# Designing a minibinder for a melon phloem protein

How can a small protein cover exposed aromatic and aliphatic side chains while also satisfying the backbone hydrogen-bonding groups and the acidic side chain that lie among them? That is the problem posed by this site on PHLOEM PROTEIN 2-LIKE A9-like from Cucumis melo. All structures and outcomes here are computed predictions, plausible but untested by experiment.

Target sequence: MFTKFILITLHRKDPKSAVQLLQVSWLEVTCSTDKVEAGKTYKVGFNVSLQPDAFGWDDVEVFIMAKVGKKGNYFFKKTNLGKRSTSTKKFSVPDEGNLEIEIVAPQSSPGDCGLYFGLYEVWSGKWKGGLQIHDAFVEKVQTPI

The starting binder has 63 residues, forming two helices and a strand: QIFRPGEDLEDVKDRRFEEVLKGMSDEERVQLRKMNKERKKLVAAMLAGKLPNYIRIFAVQEQ

The two are predicted to dock like this:
Amino acid sequence: MFTKFILITLHRKDPKSAVQLLQVSWLEVTCSTDKVEAGKTYKVGFNVSLQPDAFGWDDVEVFIMAKVGKKGNYFFKKTNLGKRSTSTKKFSVPDEGNLEIEIVAPQSSPGDCGLYFGLYEVWSGKWKGGLQIHDAFVEKVQTPI
Amino acid sequence: QIFRPGEDLEDVKDRRFEEVLKGMSDEERVQLRKMNKERKKLVAAMLAGKLPNYIRIFAVQEQ
């Protein structure tokens, strides 16, 4: 049996279009933005949904990861998508606490405040599918006065 | 552990890719290395700021 790697590169072209992942063993979604303010904290994540025929998510953890700067360290949250398999409604991940990151350049690269984040499952080698990715979000965290 | 000492995410992906290759023939390995080189080239372009605010999806699918 032969497994093929398929590289799909999408430019953001229609904010109302979802990306449908039918069946994958390697999930890698990578995003970046420089539309962030140094010293501020942002919540990052993805709006997703599961098709009625979604499968393979029960036994894997999907990682939402973020870093500031090309040489920054990753912060992450985990999500088990399988617990959402009984509904096709959109939901945000991570769904057990927010992934929040302060925009502070790494010491090894001062001034490099780009925000890099993504959605990853590259560890299991297991077939999984029926995932829709609707949007990625980067939202400034508001501190009440 | 998803990170070993001194690894960043790209190092993790490199290590995991080599695990995928272990189950492949020599001919399949050549093809997969070419695809992985292209994947890494696209990631590097994004990290260099050439593709800001893009969403890029890489998935391994069986045809």

Each trial mutates the reference, meaning the best design so far, and is judged against it.

## V60R

Binder V60, in the strand, rests against target F5 and W26 and pairs with the backbone of target S25. Which way does V60R shift affinity? Neither way: predicted affinity is about the same, and the reference stays. Arginine keeps those contacts, reaches target T3 and adds hydrogen bonds to target S25 and W26, with no evident net benefit.

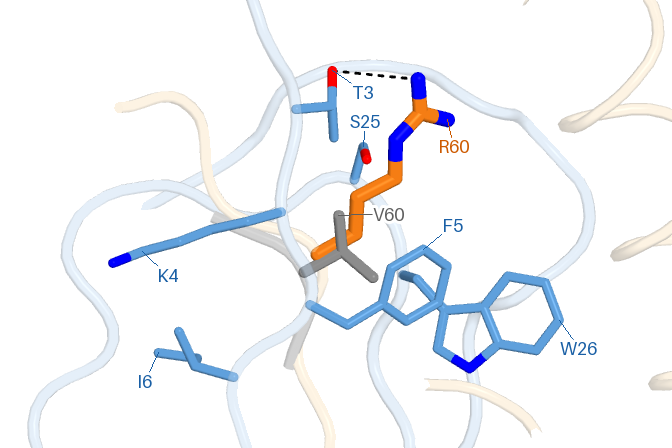
V60R near target T3, F5, S25 and W26, with the old side chain gray, the new one orange and target residues blue. Here and below, any dashes link polar atoms that lie close in one sampled model; the text counts only contacts that most of the models share.

## L9Y

In the first helix, binder L9 nestles against target M65, Y74 and Y120. Is binding lost with L9Y? Yes, predicted binding declines, so leucine stays. No reliable bound arrangement emerges, leaving no contacts to explain the decline. Tyrosine's bulk or its hydroxyl may suit this largely nonpolar patch poorly.

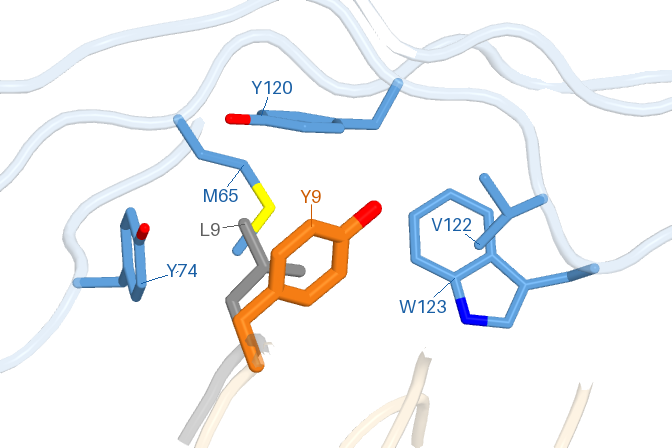
L9Y beside target M65, Y74 and Y120.

## F17I

Binder F17, also in the first helix, touches target F5. Would you call the F17I variant a stronger or weaker binder? Weaker, by prediction, and it is set aside. The complex cannot be modelled with confidence, but a branched aliphatic group may be a poor substitute for contact between rings.

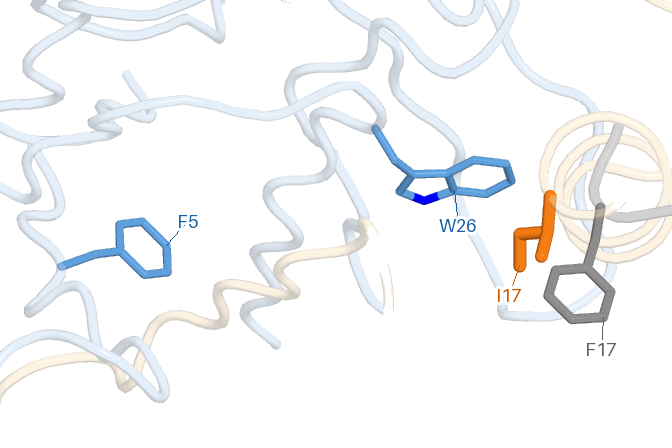
F17I beside target F5 and W26.

## F17T

Threonine now replaces the same binder ring that meets target F5. In which direction does F17T move affinity? Downward, the model predicts, and F17 remains. The binder's placement is again uncertain. Both replacements remove the ring and branch close to the backbone, which helices dislike, so either effect could contribute.

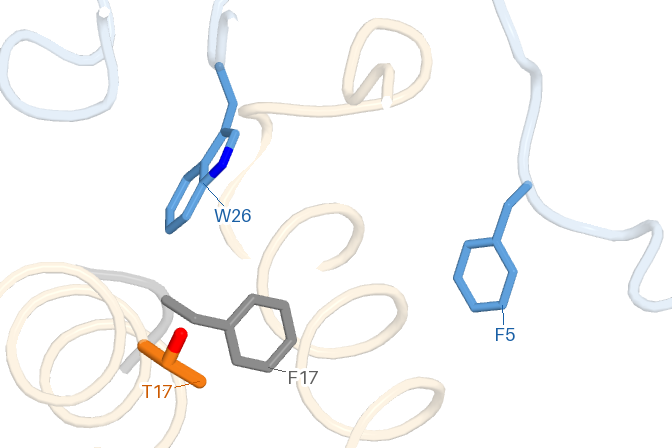
F17T with target F5 and W26.

## L9F

Phenylalanine replaces binder L9 against target M65, Y74 and Y120. Does L9F cost any binding? No, predicted binding is preserved, and the reference is unchanged. The ring keeps leucine's partners and also meets target W123. Since a ring fits, tyrosine's difficulty probably lies in its hydroxyl.

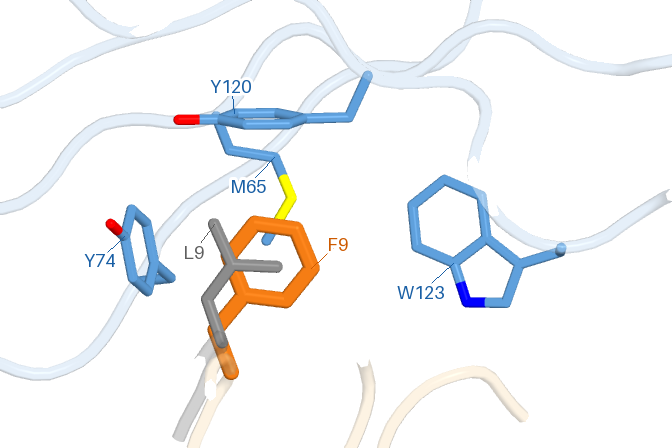
L9F among target M65, Y74, Y120 and W123.

## R56I

Binder R56, in the strand, pairs with target T30 through the backbone. Does R56I make a stronger or weaker binder? A far stronger one in the model, and it becomes the reference. The pairing persists, while elsewhere binder I2 and L51 gain backbone hydrogen bonds to target W123 and S32, and binder M24 meets target T3. Local contacts do not explain the gain, but isoleucine's preference for strands may steady this segment.

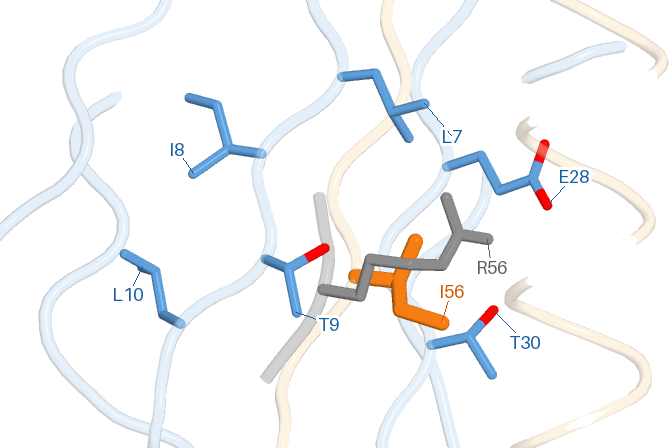
R56I near target L7, T9, E28 and T30.

## V60R and E62P

In the binder's strand, V60 touches target F5 and W26, while E62 lies against target W127 and hydrogen-bonds to it. Where does affinity go with V60R and E62P together? Sharply upward, by prediction, and both are carried forward.

R60 adds contact and a hydrogen bond with target T3. P62 gives up glutamate's hydrogen bond but sits against target Q23 and W127. Binder A59 gains contact with target I6, while binder I2 loses its bond to target W123. Proline may stiffen the strand's end, but it is not tried alone, and V60R was neutral only in an earlier reference, so the credit stays with the pair.

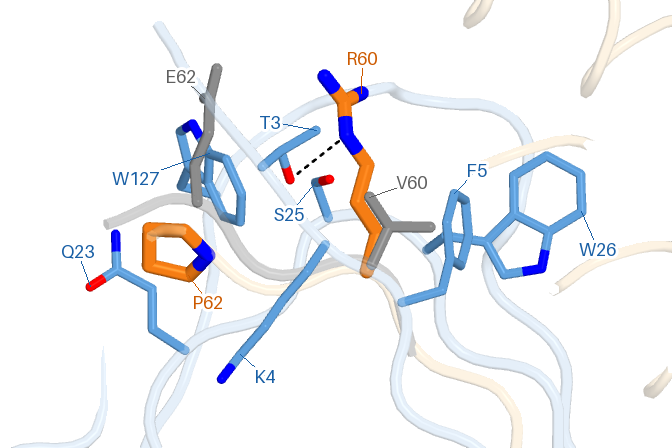
V60R and E62P with target T3, F5, Q23, W26 and W127.

## I55V

Binder I55, in the strand, touches target R12 and C31 and pairs with the backbone of target L10. Is binding lost with I55V? Yes, predicted binding falls steeply, and isoleucine stays. Valine keeps those partners, but binder L51 and N53 lose hydrogen bonds to target S32, and N53 also loses one to target R12. Isoleucine's extra carbon may help position this stretch.

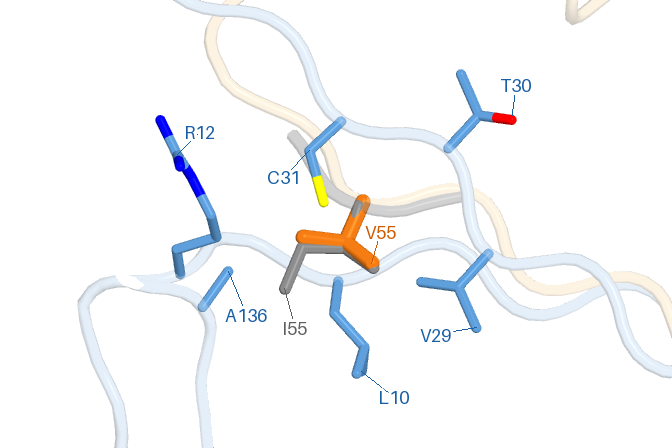
I55V near target L10, R12 and C31.

## Y54A

Binder Y54, in the strand, lies across target T9, L10 and H11. Would Y54A bind more strongly or more weakly? Neither: the prediction is comparable, and the reference stands. Alanine only grazes the target, and nearby hydrogen bonds to target S32 disappear. New contacts from the second helix to target I6, L7 and K70 may compensate.

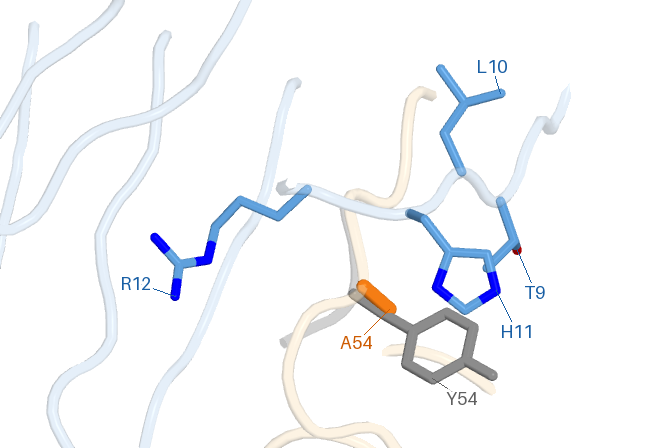
Y54A beside target T9, L10 and H11.

## L32A

In the second helix, binder L32 leans on target F5. Which way does L32A shift affinity? Upward: predicted affinity rises, and the mutation joins the reference. Alanine still touches target F5, as binder M24 now does, and binder E28 gains hydrogen bonds to target T3, though binder A59 loses its packing against target I6. The smaller side chain may let the helix settle closer.

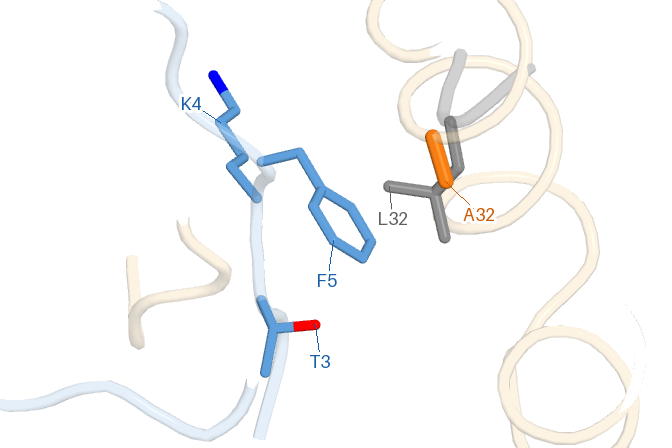
L32A near target T3, K4 and F5.

## Q61L

Binder Q61, in the strand, touches target I6 and pairs with the backbone of target K4. Does binding suffer with Q61L? No, it is expected to hold steady, and the reference keeps glutamine. Leucine retains both interactions, although binder A59 loses touch with target V24. The side-chain amide appears dispensable.

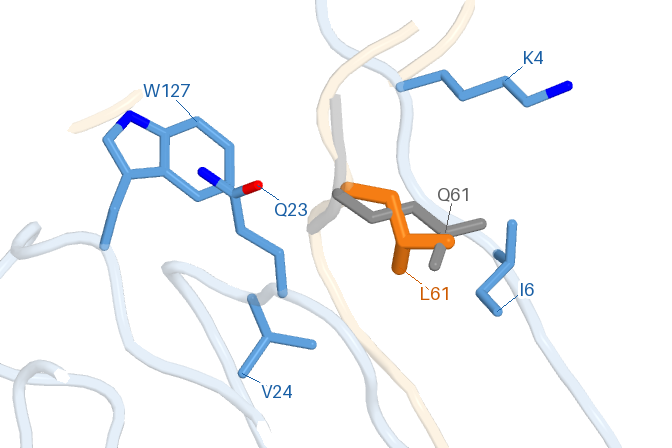
Q61L near target K4, I6 and V24.

## R60Q

Binder R60, in the strand, contacts target T3, F5 and W26, with a hydrogen bond to that threonine. Would you call the R60Q variant stronger or weaker? Neither, by prediction, so arginine remains. Glutamine keeps that bond, the aromatic contacts and the backbone pairing, suggesting that a positive charge is unnecessary here.

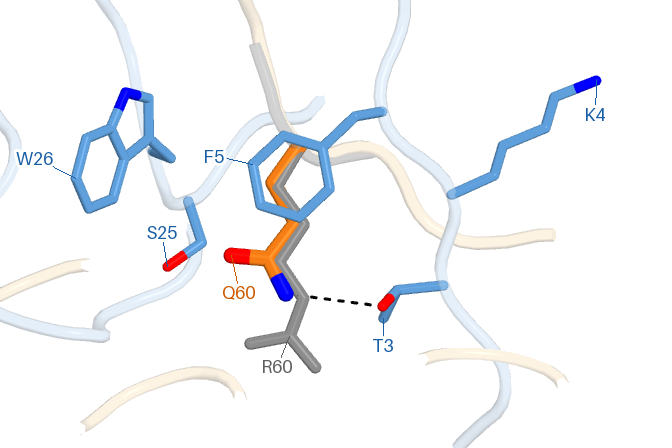
R60Q with target T3, F5, S25 and W26.

## A59W

Binder A59, in the strand, touches target V24 and pairs with the backbone of target I6. In which direction does A59W move affinity? Steeply downward in the model, and alanine stays. Tryptophan instead meets target T3, F5 and W26 and pairs with target S25 and W26, the usual partners of binder position 60. The ring seems too large for alanine's place, pushing the strand out of register.

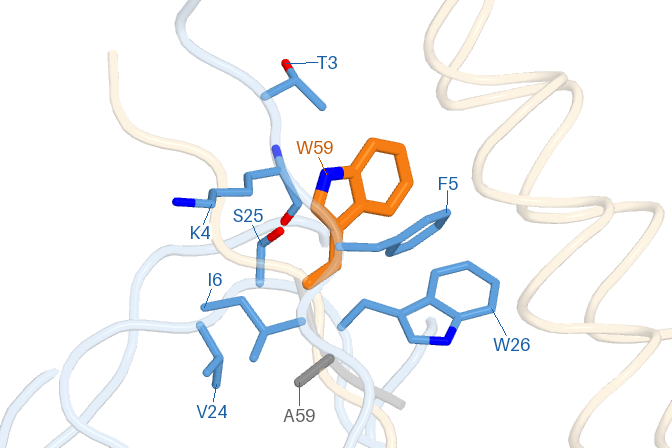
A59W among target F5, I6, V24 and W26.

## R39D

From the second helix, binder R39 touches target L7 and forms a salt bridge with target E28. Is binding lost with R39D? Yes, predicted binding declines greatly, and arginine is retained. The model finds no dependable placement for the binder. Aspartate probably turns attraction to the target's glutamate into repulsion.

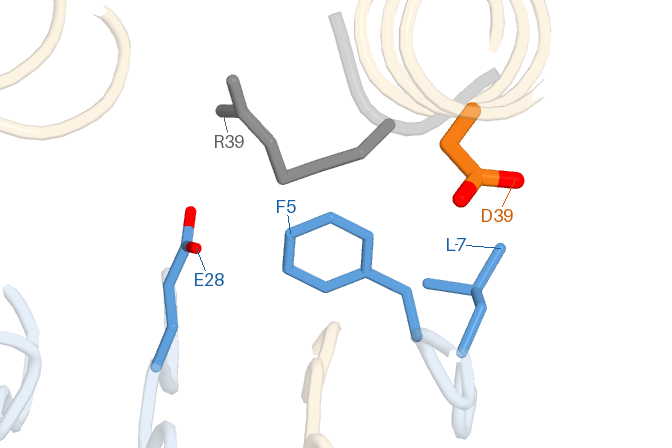
R39D near target F5, L7 and E28.

## Q63I

At the binder's tail, Q63 touches target F2 and K4 and pairs with the backbone of that phenylalanine. Does Q63I give a stronger or weaker binder? Neither: modelled binding is similar, and the reference holds. Isoleucine keeps these interactions and adds target M1 and T3, but contacts between chain ends may be too mobile to help much.

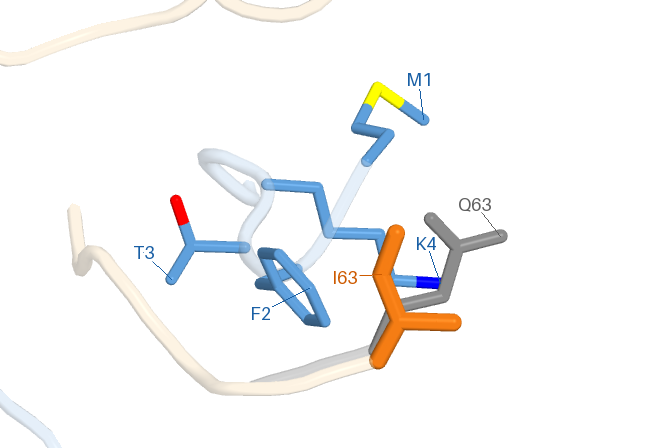
Q63I beside target M1, F2, T3 and K4.

## M46V

Binder M46, in the second helix, spans target T30, C31, S32 and Y116. Which way does M46V shift affinity? Neither way: predicted affinity is about unchanged, and methionine stays. Valine only brushes those residues, binder L51 loses its bond to target S32, and binder I56 gains contact with target T9. Close packing at position 46 appears optional.

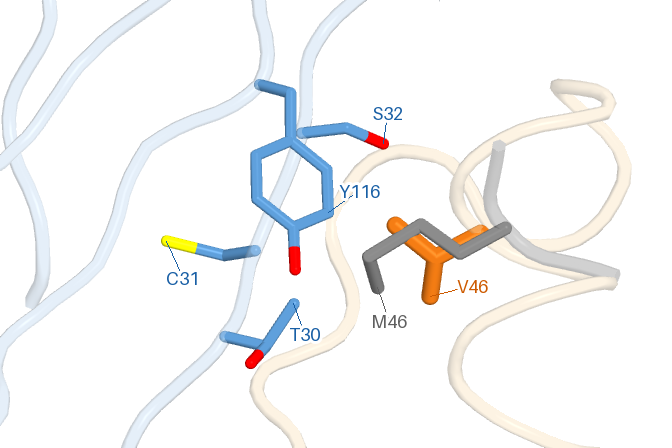
M46V near target T30, C31, S32 and Y116.

## What this target wants

The best design carries L32A, R56I, V60R and E62P. It has a confidently modelled interface and is predicted to bind far better than the start.

Final sequence: QIFRPGEDLEDVKDRRFEEVLKGMSDEERVQARKMNKERKKLVAAMLAGKLPNYIIIFARQPQ

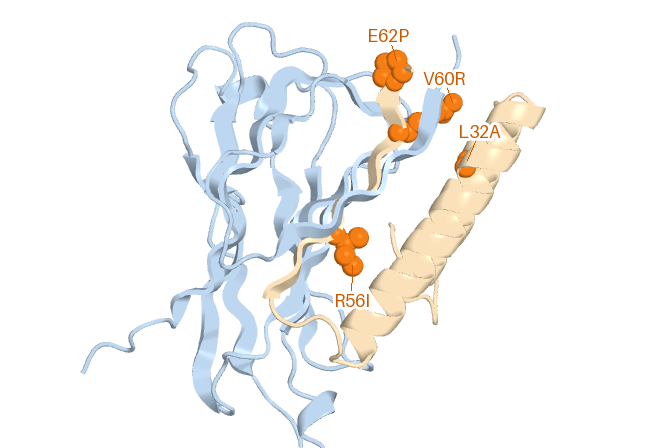
The whole final complex, with the target pale blue, the binder pale orange and side chains that differ from the start as orange spheres.

The predictions favor a binder strand that pairs with target backbone along both edges. On that strand they favor isoleucine at 55 and 56, a small residue at 59, and proline at 62 together with arginine or glutamine at 60. In the binder's helices, they favor leucine or phenylalanine at 9 against target M65, Y74 and Y120, phenylalanine at 17 and alanine at 32 against target F5, and arginine at 39 opposite target E28.

Binder positions 46, 54, 61 and 63 tolerate the mutations tried, and extra contacts alone do not ensure a predicted gain. The predictions argue against tyrosine at 9, isoleucine or threonine at 17, a negative charge at 39, a shorter side chain at 55 and a bulky ring at 59.